# Minibinder substitutions against a virion structural protein

The target is a virion structural protein from unclassified Caudoviricetes.

Target sequence: MAHKSLEEIIDICKRQGVAFEASADFSGAQEIAGGESSKVIFITGSKPVIFYSRRLSFSGVGVNAYIYRDPDYTGGSASIDINNANDINPQTELSSFISGATVTDDGILTRAPVYVYGNESIQGKGSVLEVIDDPQLMLPNSTYVFVLENRDTNNPQDIASIVQWCEPDKIPGLVLDENGAFSSYTGELLLY

Starting binder: SEELEKKVRERLEEVKENAEENGLSKRQFSYDVADAYMQFAYKTNDEEDIELIQRVVREFIASQ

Structure prediction before any mutation:
Amino acid sequence: MAHKSLEEIIDICKRQGVAFEASADFSGAQEIAGGESSKVIFITGSKPVIFYSRRLSFSGVGVNAYIYRDPDYTGGSASIDINNANDINPQTELSSFISGATVTDDGILTRAPVYVYGNESIQGKGSVLEVIDDPQLMLPNSTYVFVLENRDTNNPQDIASIVQWCEPDKIPGLVLDENGAFSSYTGELLLY
Amino acid sequence: SEELEKKVRERLEEVKENAEENGLSKRQFSYDVADAYMQFAYKTNDEEDIELIQRVVREFIASQ
Repeated sequence: MAHKSLEEIIDICKRQGVAFEASADFSGAQEIAGGESSKVIFITGSKPVIFYSRRLSFSGVGVNAYIYRDPDYTGGSASIDINNANDINPQTELSSFISGATVTDDGILTRAPVYVYGNESIQGKGSVLEVIDDPQLMLPNSTYVFVLENRDTNNPQDIASIVQWCEPDKIPGLVLDENGAFSSYTGELLLY
Repeated sequence: SEELEKKVRERLEEVKENAEENGLSKRQFSYDVADAYMQFAYKTNDEEDIELIQRVVREFIASQ
């Protein structure tokens, strides 16, 4: 059995130069208005993606986080920089982001939303709350939208997000058949 | 445990229902099943839990 923990898989990806990080900051002039959401498009390349961490910070009562697949959108630009976790042998990411797009249909919700509640206290302007999502396997050659919804219907919030993912050639312990179906978990079900 | 098995089965049923409601392709469905497996199996090193998750997922796939 070729099972590995998430930590082992991430460590392997980092050593191979295929672990990446990106951030978005919706503060100041870019703050998220009351009752509004930010939407950032994420496009995967030819490899599967393991999305293994999302950290949120916010200034007010909280944020709801959603990940959808197959959105309808127009416009936007590739203004989000992607960093590599490996300074010695970095590989080029295959995924990309589009920010500032107009999303007319979010698509299909891929996971239960993450609801993050803040403190109503005015203490801690600049306070940071980290929320780590469960790992998510994303399809290659696919489009996702990351939605951050301001939980305050009346007041703006500064909201920032840091996301981490990897682009492995193989996912240990996971095999899909020619139709992309799981047929067995034995060594024959491994993607790699 | 019975609690873990129940959670895995419930998640797999949610994946199946979502695939049917949205007309997902076989490939999309398979990745969503693999994602459900990852959600449980890759967060633990407990061999008994891993074997349980693997069995439940295998049984689910065989029933499709």

All structures and effects on binding are computational predictions, not measurements.

## 1. N18F, R27A, I50S, I61M

Binder N18 grazes target I108 and L109, R27 skims the loops around target P140 and G180, and I50 rests on target H3. I61 has no stable contact. The predicted consequence of these substitutions is that binding worsens greatly. The mutant cannot be placed reliably, so contacts offer no explanation.

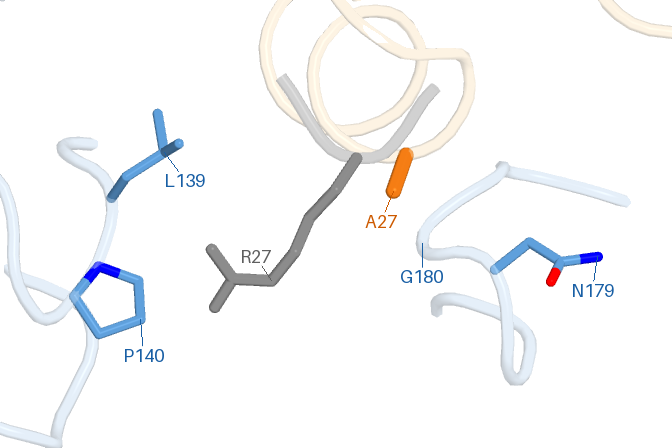
R27A laid onto the earlier pose near target L139, P140, N179 and G180, with the old side chain gray, the new orange and target residues blue. Only one of the repeated predictions is pictured each time, with dashes for its possible hydrogen bonds; the text counts only contacts that most of the models share.

## 2. R11K, N18E, Y31E, V33P

Binder R11 lies near the like-charged target R111, N18 grazes target I108, and Y31 covers target L137, L139 and P140. V33 has no stable contact. Carrying these substitutions, the binder is predicted to bind far worse than the starting design. No reliable pose emerges. A charge facing hydrophobic residues and a proline inside helix 2 are both plausible causes.

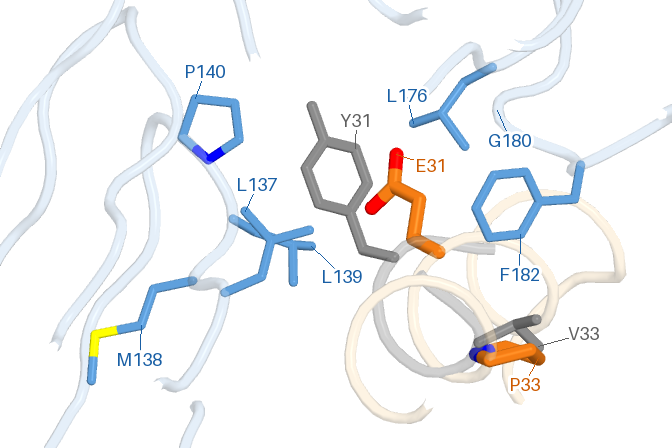
Y31E and V33P laid onto the earlier pose near target L137, L139, P140 and F182.

## 3. N18I, N22H

In binder helix 1, N18 brushes target I108 and L109, and N22 leans on I108. Predicted binding after these substitutions is better than that of the starting design, and both are kept. I18 grazes target I108, H22 rests on it, and R11 gains a hydrogen bond to the target T110 backbone. Less polar side chains may suit this hydrophobic loop, though neither is tested alone.

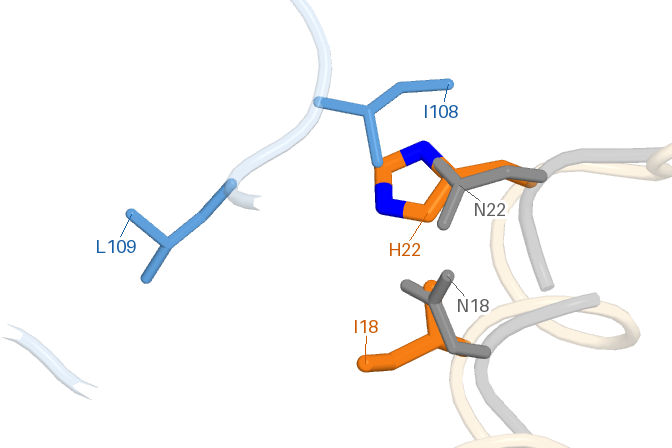
N22H and N18I beside target I108 and L109.

## 4. S30V, Y31V, A41Y, N45T

Binder S30 touches target L191, and Y31 contacts target L139, P140, Y185 and L189. The A41 backbone hydrogen-bonds to target H3, while N45 skims target S5 and E8. The thing to know about this set is that it sharply weakens the predicted interaction. The pose becomes uncertain, possibly because valine cannot fill the space of the Y31 ring, though any of the substitutions could contribute.

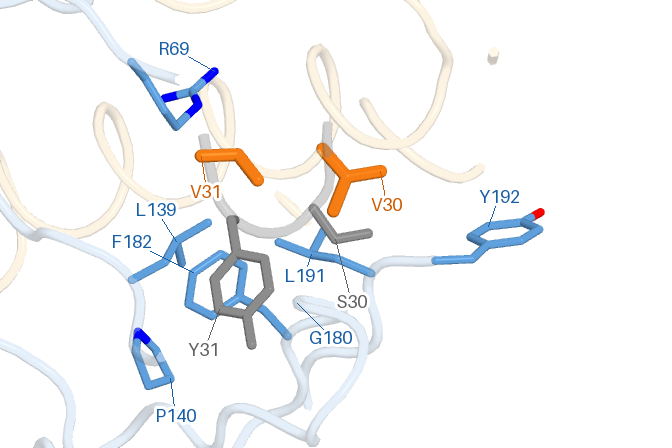
Y31V and S30V near target L139, P140 and L191.

## 5. S25T, Y42W

Binder loop residue S25 has no lasting contact. Y42, in helix 2, sits against target H3, L6, I9, I171 and L174 and hydrogen-bonds to the target backbone. The resulting mutant is predicted to bind about as tightly as the best design so far, and is set aside. The pose shifts, with W42 keeping target L6 and I9 and reaching target I50 and P135. Gained and lost contacts may cancel.

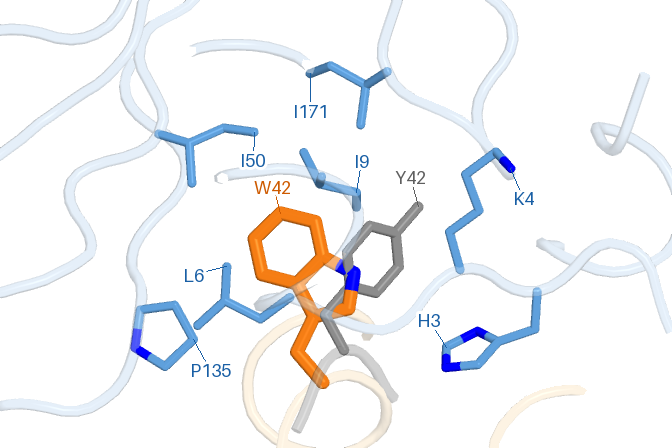
Y42W among target L6, I9, I50 and P135.

## 6. S25T, M38T, Y42W, I50L

S25 and Y42 start as in mutant 5. Binder M38 lies against target I50, P135, L137, I171 and L174, and binder I50 against target H3. The binder bearing all four substitutions is predicted to stick better than the best design so far, and replaces it. T38 makes only light contact, L50 keeps target H3, and W42 nests among target L6, I9, I50, P135, I171 and P172. Comparison with mutant 5 points to M38T, I50L or both. The smaller threonine may make room for tryptophan.

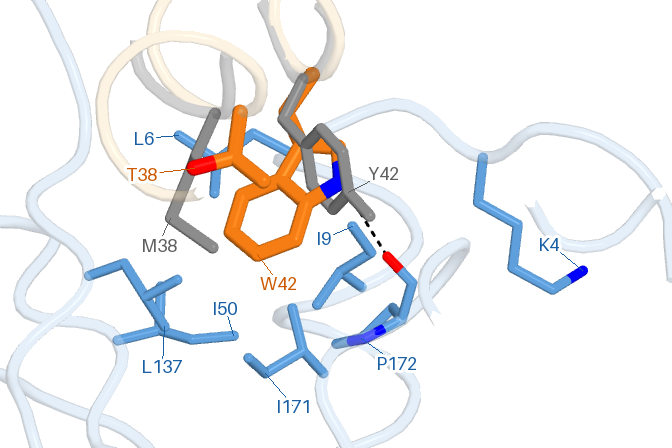
Y42W and M38T among target L6, I9, I50, L137 and I171.

## 7. K6R, E21K

Neither K6 nor E21, in binder helix 1, contacts the target consistently. The predicted consequence of this pair is that binding improves, and both carry forward. The new residues also lack stable contacts, although binder I18 now settles on target T110. Direct contacts do not explain the gain.

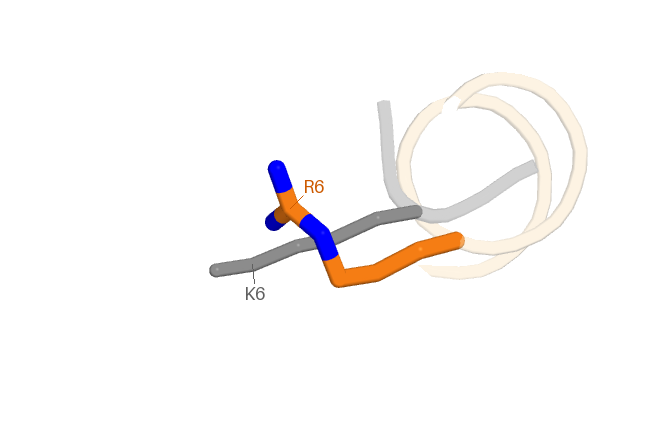
K6R, with no target residue close enough to draw.

## 8. I18Q, Q54H

Binder I18 rests on target T110, and Q54, in helix 3, grazes target L189. Carrying these substitutions, the binder is expected to bind far worse than the best design so far. H54 meets target Y185, but Q18 disengages, and hydrogen bonds to target T110, D134 and P172 disappear. A polar residue at 18 may loosen the hold of helix 1.

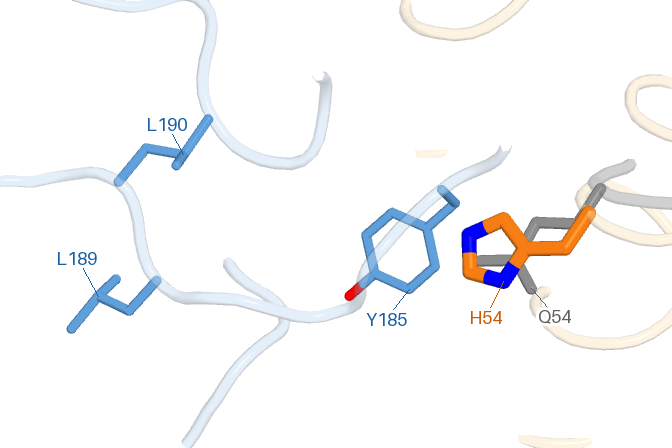
Q54H near target Y185, L189 and L190.

## 9. R11A, K43R

Binder R11 hydrogen-bonds to the target T110 backbone, and K43 forms a salt bridge with target D134. Computed binding after these substitutions is far worse than that of the best design so far. A11 loses contact, R43 turns to the target D133 backbone, and binder Q39 also releases D134. Losing either polar anchor could be responsible.

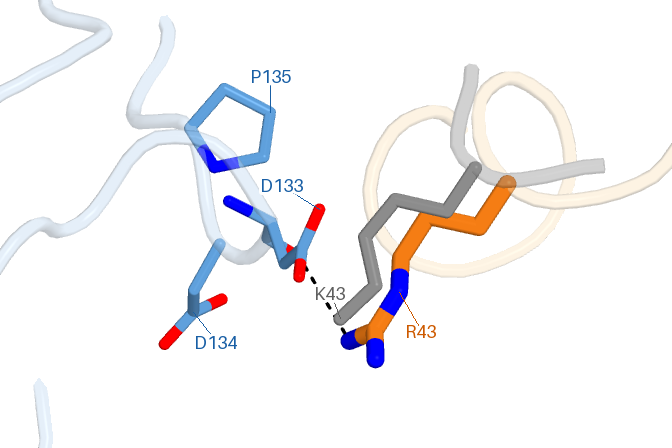
K43R beside target D133, D134 and P135.

## 10. R27Y, W42Y

Binder R27 skims target P140 and E178 to G180, while W42 fills the pocket around target L6. The main point about this pair is that it weakens the modelled interaction. Y27 gains target L139, but Y42 misses target I50 and I171, and binder Q28 loses its hydrogen bond to target D70. With T38 in place, tyrosine may leave the pocket underfilled.

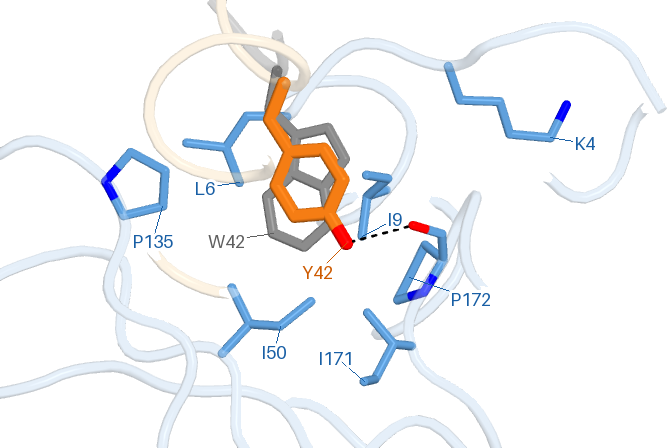
W42Y among target L6, I9, I50, I171 and P172.

## 11. K43H, L50W

Binder K43 pairs with target D134, and L50 touches target H3. The resulting mutant is predicted to be a much looser binder than the best design so far. W50 contacts target M1 and H3, while H43 rests on target P135 with no salt bridge. Contacts with target T110 also go. Histidine, being mostly neutral, probably cannot replace lysine's charge, though the bulk of W50 may matter too.

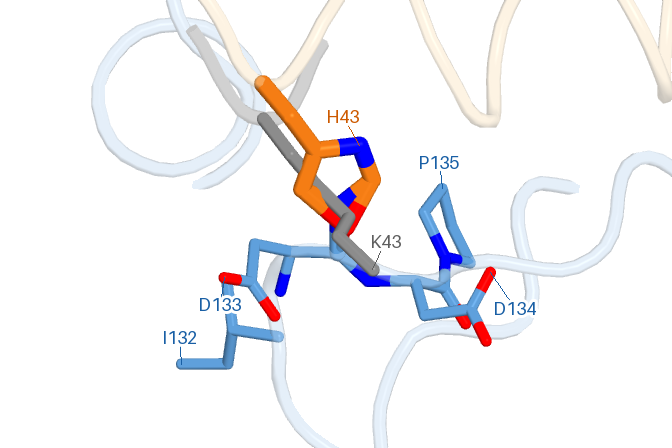
K43H near target D133, D134 and P135.

## 12. L24M, Y31V

Binder loop residue L24 brushes target R69 and I108, and Y31 spans target L137, L139, P140, I171 and L176. The binder bearing this pair is predicted to stick far worse than the best design so far. As in mutants 2 and 4, which also replace Y31, no dependable pose forms. This suggests that the ring is an anchor, although it is never changed alone.

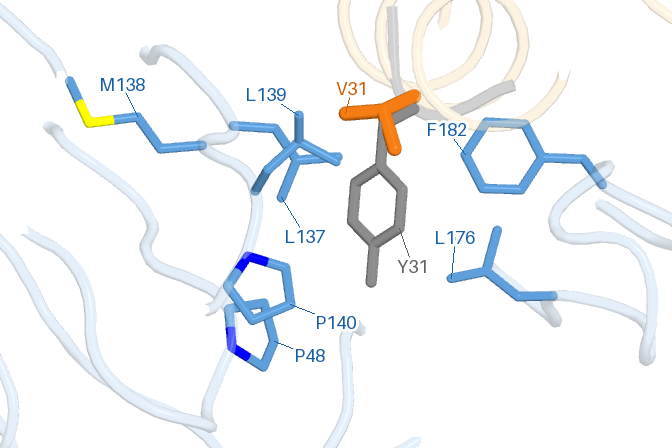
Y31V near target L137, L139, P140 and L176.

## 13. Q28F, I61V

Binder Q28 hydrogen-bonds to target D70 and touches target L139, while I61 leans on target F182. The predicted consequence of these substitutions is that binding worsens sharply. F28 keeps L139 but cannot hydrogen-bond, V61 hardly reaches F182, and binder V33 loses it. Both the polar bond and the lost packing may count.

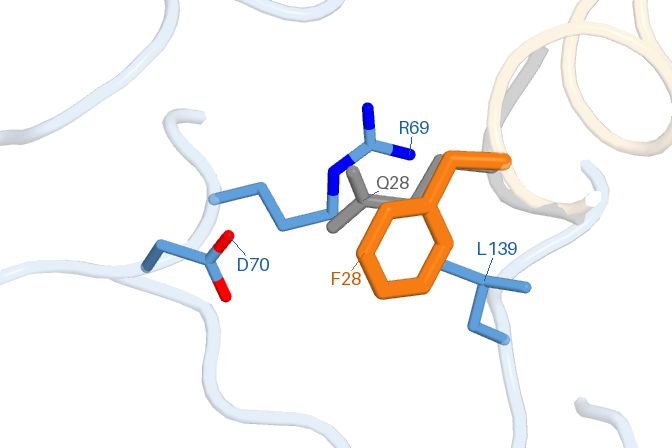
Q28F beside target R69, D70 and L139.

## 14. S30K, Q39K

Binder S30 hydrogen-bonds to the target G180 backbone, and Q39 lies against target R111 and hydrogen-bonds to target D134. Carrying both lysines, the binder is predicted to bind far worse than the best design so far. The pose shifts, K30 only grazes target D177, and K39 bonds to the target P135 backbone near R111. Charge repulsion and loss of the original hydrogen bonds are likely causes.

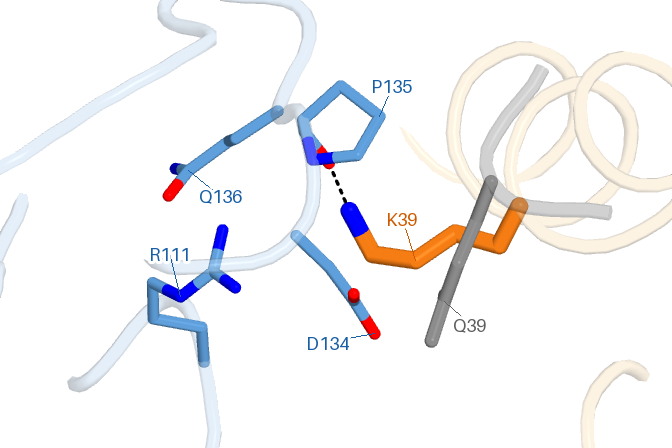
Q39K near target R111, D134 and P135.

## 15. H22E, W42L

Binder H22 rests on target I108, and W42 occupies the pocket around target L6. Modelled binding after these substitutions is far worse than that of the best design so far. E22 still touches I108, but L42 keeps only target L6 and I9, and I18 leaves target T110. Leucine is probably too small, and a charge beside I108 may add to the cost.

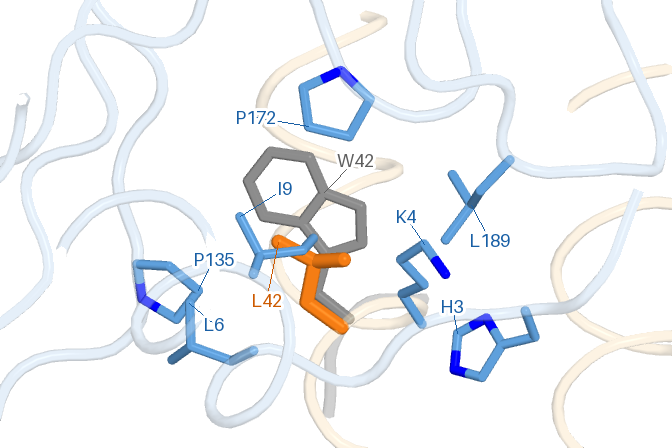
W42L among target L6, I9, P135 and P172.

## The best design and what the target wants

Mutant 7 is the overall best, carrying K6R, N18I, E21K, N22H, S25T, M38T, Y42W and I50L. It is predicted to bind far better than the start, with a confidently modelled interface.

Final binder: SEELERKVRERLEEVKEIAEKHGLTKRQFSYDVADAYTQFAWKTNDEEDLELIQRVVREFIASQ

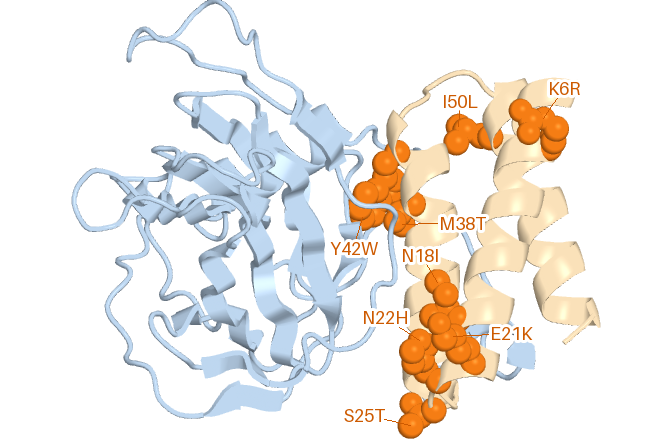
The final complex, with the target pale blue, the binder pale orange and side chains that differ from the start as orange spheres.

The predictions favor two aromatic anchors on binder helix 2: Y31 across target L137, L139 and P140, and W42, accompanied by T38 and L50, in the pocket around target L6 and I9. Polar residues on that helix need matching partners, with Q28 facing target D70, S30 the target G180 backbone, D32 target R69, D35 target R111, and Q39 and K43 target D134. On the flanks, R11, I18 and H22 hold the target loop from I108 to T110, and I61 covers target F182.

Because substitutions come in groups, individual preferences remain inferences. The predictions disfavor smaller side chains at 31 and 42, proline within helix 2, lysine facing target R111, and replacements that give up the bonds to target D70, T110 or D134.